# Shaping a minibinder against a Streptomyces monooxygenase

Our target is a monooxygenase from Streptomyces, possibly one domain of the full protein: MIVMVNTFTLRPDTTAEQFEALFDKVSDLALDHPGYIDHTFVRDQGDPTRYFNVARWENGEEYQNFMKMDAHTAFFPEVIAITEVRPALYEVELEFDESAA

Our starting design is a minibinder of 79 residues: LELKFPNAGYVYIFRDMDGNLRLVAVKIDDATDEEVEELIEQAKELVKEYPDAIVVLFLEDGSFIKIFLDNGEIEVTYN

Computed backbone of the complex, before any changes:
């Protein structure tokens, strides 16, 4: 399992509504994609120009296949026009399993 | 990384935490077909060196070219 963390900072003339609508369209591509588990999209309470998305994928290959999709690629110019994106990819080191507790 | 993009409107580079190159996105402005082809050849060399990388060349008409490895083979796609 891998975790993808994207940090977004809105550019000065971008509204939250504009970006949230765009992100919703992009995330819809992932919902039924093989290997998609879930995501959590949040806005920084201390800085309303910042958002984080934490997405879980079964493995790096399925995530990379999503990154290769033309429909996903086509959104990239729109996303970078209105935000600064800082992506980070993580491997899971520790996970608490309620069934083990 | 020694990609030369003299006509680029922007260059975006994503590396994971281990430094592995994952994405190179370049907006190409005012380039001839020959200049684009040369960039494609450079992108092919890059993905051989960084097999997890995707290179995307965004053209002025809104189309894009992607270069990546698929099952060890270089793929070049046009959209």
């Amino acid at each position: 399992m891998i975790v993808m963390v994207n940090t977004f900072t809105l550019r000065p003339d971008t509204t939250a509504e504009q970006f949230e609508a765009l992100f919703d369209k992009v995330s819809d591509l992932a919902l039924d994609h093989p290997g998609y588990i879930d995501h959590t999209f949040v806005r920084d309470q201390g800085d309303p120009t910042r958002y984080f998305n934490v997405a879980r994928w079964e493995n790096g290959e399925e995530y990379q296949n999503f990154m290769k999709m033309d429909a996903h690629t086509a959104f990239f110019p729109e996303v970078i026009a209105i935000t600064e994106v800082r992506p980070a990819l993580y491997e899971v080191e520790l996970e608490f399993d309620e069934s083990a507790a | 990384l020694e990609l030369k993009f003299p006509n680029a409107g922007y260059v975006y580079i994503f590396r994971d935490m281990d430094g592995n190159l994952r994405l190179v996105a370049v907006k190409i402005d005012d380039a001839t077909d020959e200049e684009v082809e040369e960039l494609i050849e450079q992108a092919k060399e890059l993905v051989k060196e960084y097999p997890d990388a995707i290179v995307v060349l965004f053209l002025e008409d809104g189309s894009f070219i992607k270069i990546f490895l698929d099952n060890g083979e270089i793929e070049v796609t046009y959209n």

The site has a helical part, running roughly from the target's Gln64 to Ile80, and a neighboring strand, from Thr83 to Tyr90. Everything you will hear about structure and binding comes from computation, with no experiment behind it.

At the outset, the model cannot place the binder on the target with confidence. We make each set of substitutions on the best binder so far, which I'll call the working design, and compare the result with it.

## Around the target's Thr73

Looking at F58Y, the predicted binding verdict is favorable, and this becomes the working design. Position 58 lies on the binder's third strand. With phenylalanine there, we had no reliable complex to inspect. Now Tyr58 packs against the target's Thr73, Phe76 and Pro77 and makes a hydrogen bond to the backbone of Thr73. The only addition is a hydroxyl, so we can infer that this bond helps fix the ring in place on the helical surface.

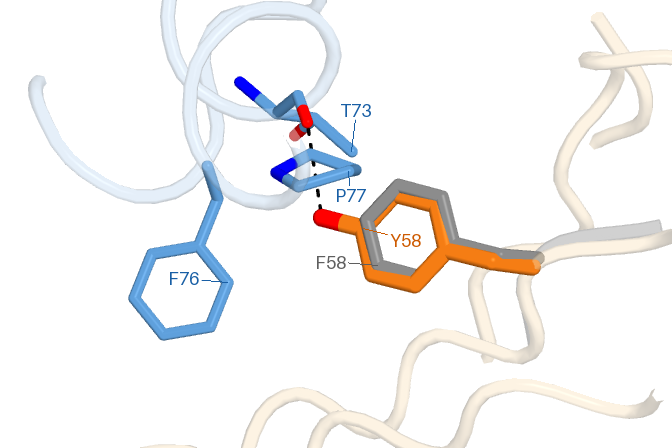
F58Y beside the target's Thr73, Phe76 and Pro77, with the old side chain in gray, the new one in orange and target residues in blue. Only one of the repeated predictions is pictured each time, with dashes for its possible hydrogen bonds; some don't hold up in repeat predictions, and the text doesn't count them.

Our model estimates that D18N+K27S+F64K greatly diminishes binding, so we set it aside. The binder's Asp18, in a loop, sat near the target's like-charged Glu91, and Lys27, on the second strand, had no lasting contact. Phe64, on the fourth strand, lay against the target's Asp70, Thr73 and Ala74. The new design has no dependable pose. Losing that ring is a plausible cause, but three substitutions arrive together and we cannot separate them.

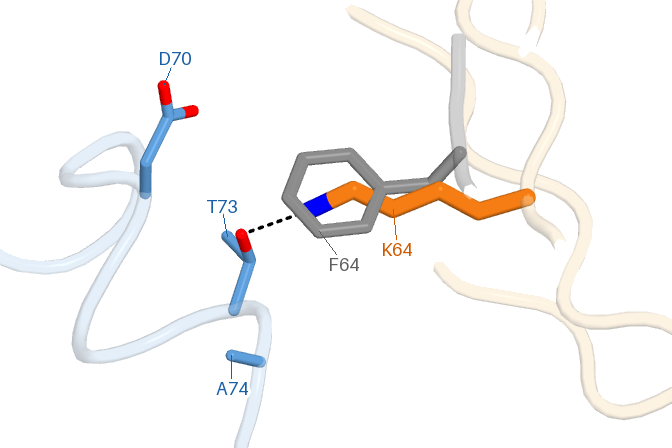
F64K with the target's Asp70, Thr73 and Ala74.

Now take I67L. The predicted hold on the target is neither tighter nor looser, and the working design stays as it is. Neither isomer makes a steady target contact from this fourth-strand position. Next door, the binder's Lys66 stops packing on the target's Thr73, with little apparent consequence.

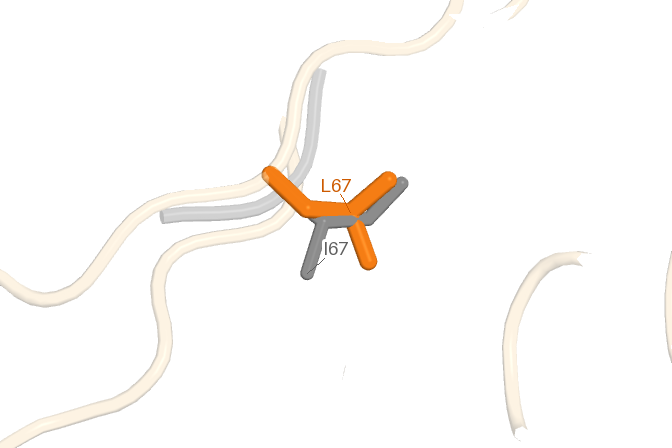
I67L, with no target residue near enough to be drawn.

For F64R, the computed verdict is unfavorable, and we keep phenylalanine. You might expect arginine to pair with the target's Asp70, but the model can no longer settle on a pose. Phe64 offered a flat, nonpolar face to Asp70, Thr73 and Ala74, and a flexible, charged side chain probably covers that surface poorly. The same reasoning would fit the lysine we saw earlier.

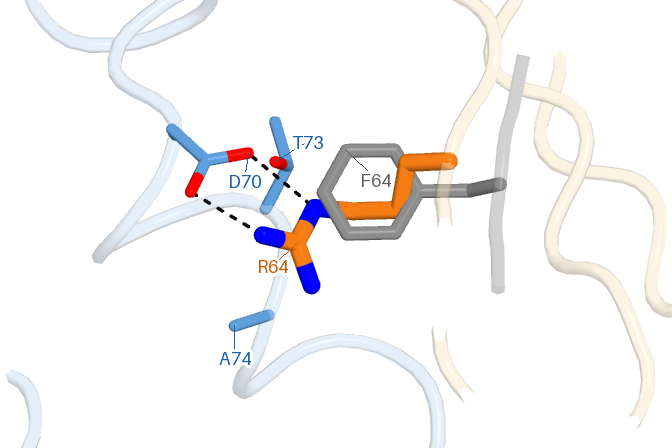
F64R next to the target's Asp70, Thr73 and Ala74.

## Along the target's strand and helical face

Our model estimates that M17D weakens binding, so it is not carried forward. The binder's Met17 reached from a loop to pack on the target's Leu89 and Tyr90. With aspartate, the placement becomes uncertain. My inference is that a negative charge is unwelcome here, beside nonpolar side chains and close to both the binder's Asp18 and the target's Glu91.

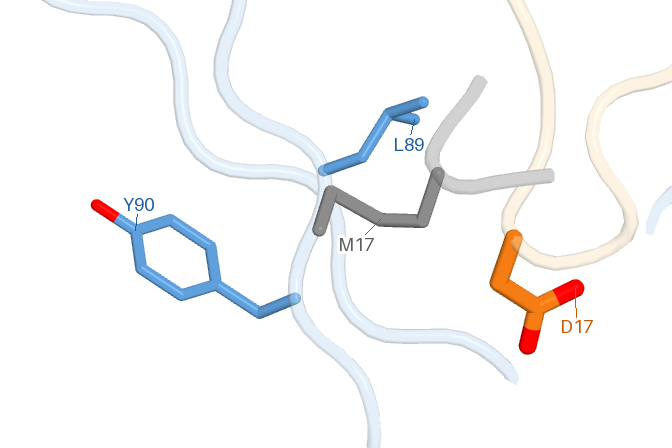
M17D with the target's Leu89 and Tyr90.

With Y58Q, the predicted hold is far looser, and tyrosine stays. Tyr58 bonded to the backbone of the target's Thr73 while packing on Thr73, Phe76 and Pro77. Glutamine can also donate a hydrogen bond, yet it yields no trustworthy complex. Put that beside the original phenylalanine, and this position seems to need both the ring and the hydroxyl at its tip.

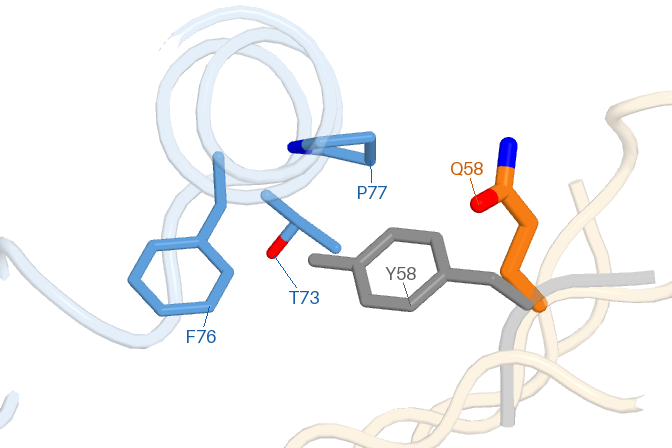
Y58Q laid onto the earlier design's pose, with the target's Thr73, Phe76 and Pro77.

Looking at F14Y, the predicted verdict is unfavorable, and we leave it behind. Phe14, on the binder's first strand, nestled among the target's Met4, Met67, Pro87 and Leu89. With tyrosine, the pose is no longer secure. This is the same chemical change we made at position 58, but these neighbors are nonpolar, and the hydroxyl may find neither room nor a partner.

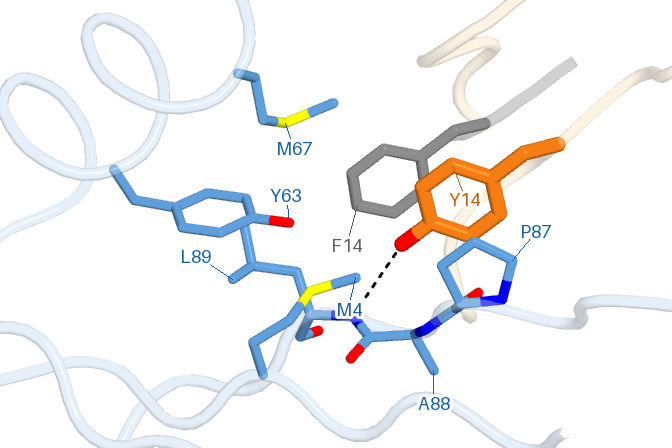
F14Y among the target's Met4, Tyr63, Met67, Pro87, Ala88 and Leu89.

The model estimates that I54V sharply diminishes binding, so we retain isoleucine. From the third strand, the binder's Ile54 packed against the target's Gln64, Met67 and Lys68. Valine is just one carbon smaller, yet it leaves the model unsure where the binder sits. That suggests a close fit that depends on isoleucine's extra reach.

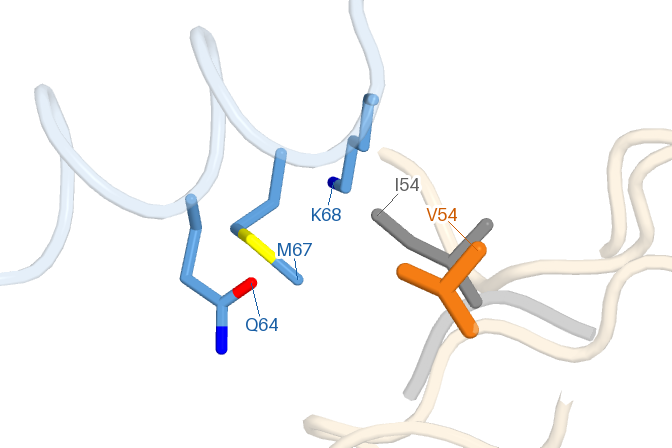
I54V beside the target's Gln64, Met67 and Lys68.

Next comes F14Q+D18Y+A53R. The predicted hold is much looser, and the working design is unchanged. The binder's Phe14 occupied that nonpolar patch, Asp18 lay near the target's Glu91, and Ala53, in a loop, only grazed the target's Gln64. No reliable pose survives. A polar amide replacing Phe14 is a reasonable suspect, although either bulky newcomer could contribute.

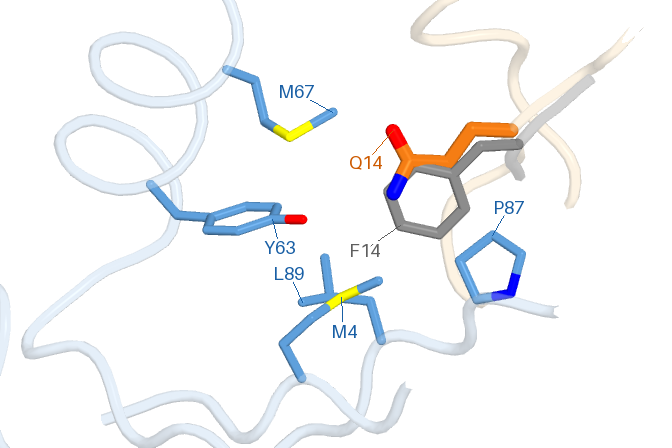
F14Q with the target's Met4, Tyr63, Met67, Pro87 and Leu89.

For M17N+L23R+I67L, the computed verdict is favorable, and all three substitutions enter the working design. Where Met17 packed on the target's Leu89 and Tyr90, Asn17 packs on Ala88 and hydrogen-bonds to the backbone of Leu89. Asparagine is about the size of aspartate, but it is neutral and can donate a hydrogen bond, which may explain their different fates. On the second strand, Leu23 only brushed the target's Phe76. Arg23 packs on that ring and reaches far enough to hydrogen-bond with His72 and the backbone of Met67.

The binder's Leu67 still has no steady contact. Elsewhere, its Phe14 loses touch with the target's Leu89, Tyr58 with Phe76, and Lys66 gives up a hydrogen bond to Thr73. Since I67L alone made little difference, positions 17 and 23 are the likelier contributors, but we cannot divide the credit.

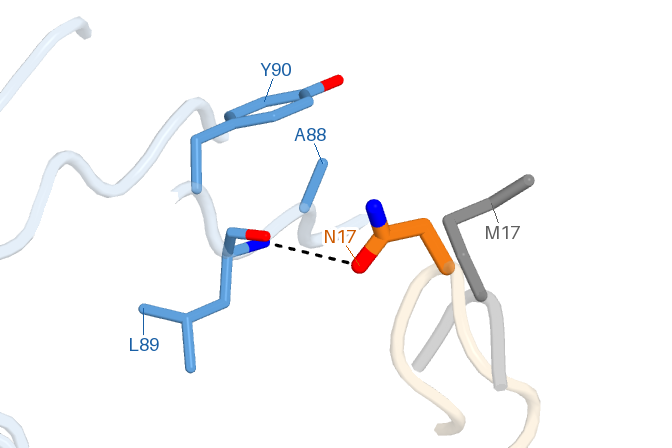
M17N with the target's Ala88, Leu89 and Tyr90, the old binder laid onto the new pose.

## From the target's Gln64 to Phe76

We revisit F64R in this new background, and our model estimates that it greatly reduces binding. Phenylalanine stays. The binder's Phe64 was still resting on the target's Asp70, Thr73 and Ala74, and arginine again leaves the pose unresolved. The new hydrogen bonds elsewhere apparently cannot make up for this ring.

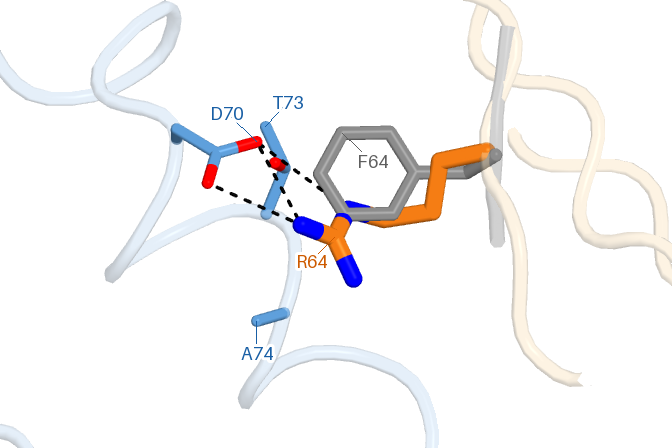
F64R in the updated binder, with the target's Asp70, Thr73 and Ala74.

With R23I+D52S+L69D, the predicted hold is far looser, so we discard the set. Isoleucine cannot supply the hydrogen bonds that Arg23 made to the target's Met67 backbone and His72. The binder's Asp52, in a loop, bonded to the target's Gln64 through its own backbone, which serine could in principle also do. Leu69, on the fourth strand, made only glancing contact with the target's Lys68. We get no convincing complex, and while losing arginine is an attractive explanation, this design does not isolate it.

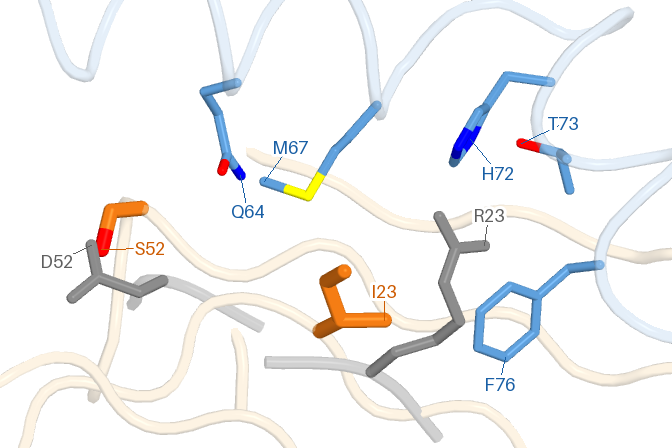
R23I+D52S with the target's Gln64, Met67, His72, Thr73 and Phe76.

Looking at A8I+F14I+E75V, the predicted verdict is favorable, and this becomes the working design. The binder's position 8, in a loop, and position 75, on the fifth strand, have no steady target contact before or after. The visible change is at position 14. Phenylalanine had by now shifted onto the target's Val85 and Pro87, and isoleucine packs on Phe76 and Pro87. Together with the tyrosine and glutamine designs, this suggests that nonpolar character matters more here than a ring. The other two substitutions could still help through the binder's own fold.

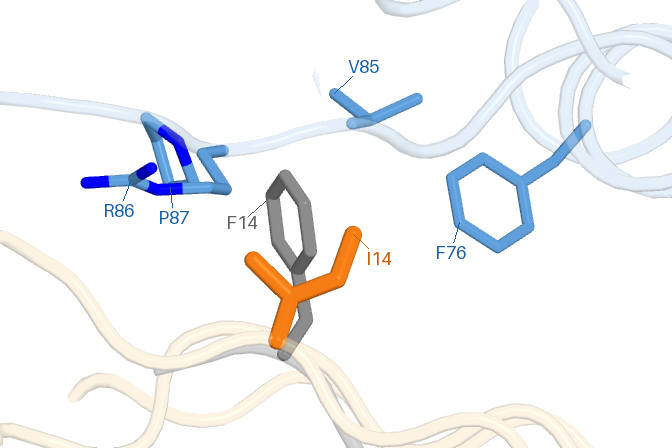
F14I among the target's Phe76, Val85, Arg86 and Pro87.

## The target's Lys68, Ile80 and Pro87

Our model estimates that K66P severely diminishes binding, and we keep lysine. From the fourth strand, the binder's Lys66 formed a salt bridge with the target's Asp70, hydrogen-bonded to the backbone of Lys68, and packed on Lys68 and Thr73. With proline, no clear pose emerges. Proline lacks the charge and the reach, and it also lacks the backbone NH that strands use to pair, so both interface and fold may suffer.

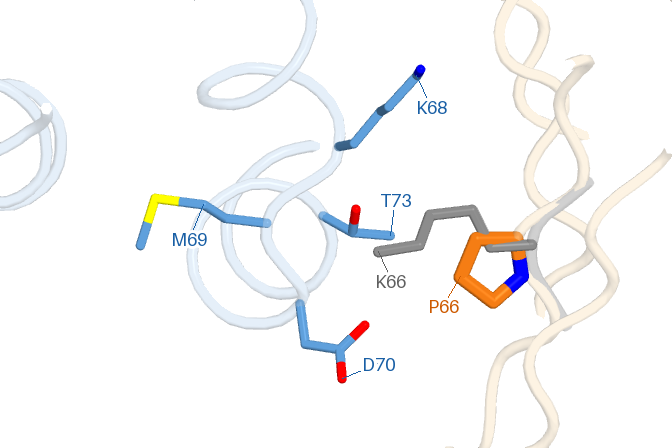
K66P laid onto the earlier design's pose, with the target's Lys68, Met69, Asp70 and Thr73.

For Y10N+F68M+L69Y, the predicted hold is looser, and the working design stands. Tyr10, on the binder's first strand, packed on the target's Ile80, whereas the shorter asparagine makes no lasting contact. On the fourth strand, Met68 preserves the packing that Phe68 had on the target's Lys68, while Tyr69 loses even the light touch Leu69 had there. Uncovering Ile80 looks like the main cost, though the three effects are mixed together.

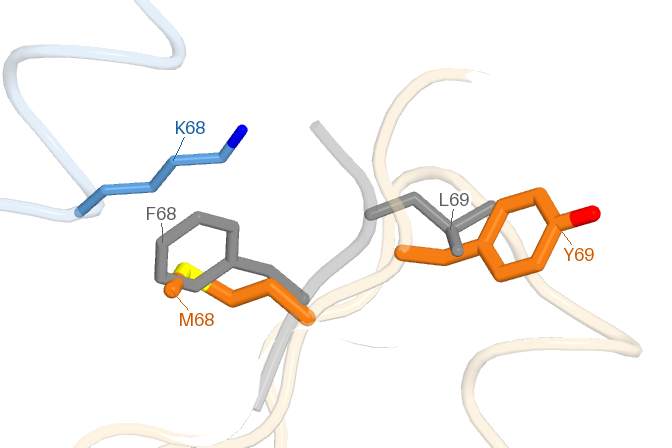
F68M+L69Y beside the target's Lys68.

Looking at R15Y, the computed verdict is favorable, and we adopt it. Both arginine and tyrosine merely skim the target's Pro87 from the first strand, so their own contacts do not explain the result. The changes are nearby. The binder's Asp16 and Arg22 now pack on the target's Leu89, and Asn17 gains a backbone-to-backbone hydrogen bond with Pro87. Perhaps tyrosine, which is comfortable in strands, helps seat the adjoining loop.

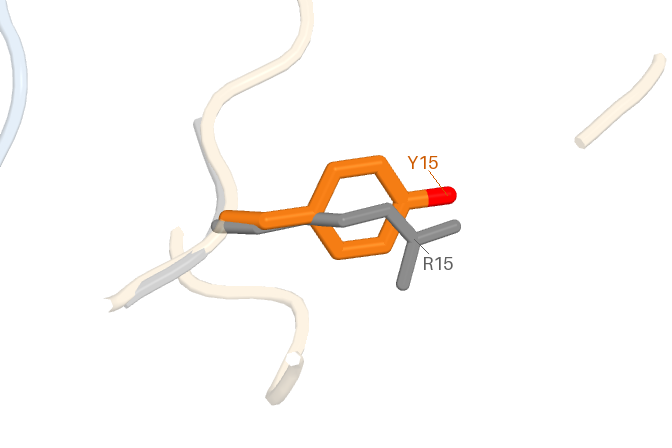
R15Y, with no target residue close enough to appear.

## What this target wants

That design is the best overall. It carries A8I+F14I+R15Y+M17N+L23R+F58Y+I67L+E75V, has a confidently modelled interface, and is predicted to bind far better than the start.

Here is its sequence: LELKFPNIGYVYIIYDNDGNLRRVAVKIDDATDEEVEELIEQAKELVKEYPDAIVVLYLEDGSFIKLFLDNGEIVVTYN

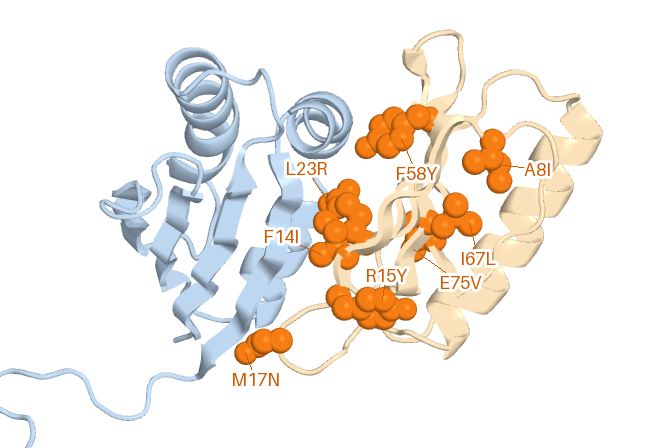
The whole final complex, with the target in pale blue, the binder in pale orange and side chains that differ from the start as orange spheres.

On the target's helical face, the predictions favor close packing with well-placed hydrogen bonds. Single substitutions make the clearest case for the binder's Tyr58, with its ring and hydroxyl at Thr73, for Phe64 over Asp70, Thr73 and Ala74, and for the full length of Ile54 against Met67 and Lys68. They also favor Lys66, which pairs with Asp70, though it has only been compared with proline.

Combined substitutions support, less directly, a long hydrogen-bond donor at binder position 23 to reach the target's Met67 backbone, a nonpolar side chain at 14 against Phe76 and Pro87, and a large ring at 10 over Ile80. Along the target's strand, the predictions favor a small, neutral amide at 17 for the backbone of Leu89, with tyrosine at 15 apparently helping indirectly. The binder's Tyr12 also packs on Phe76 and Ile80 and bonds to the Val85 backbone, but it has not been varied.

The predictions argue against a positive charge at binder position 64, a negative one at 17, polar groups at 14, a shorter side chain at 54, proline at 66, and losing either the ring or the hydroxyl at 58.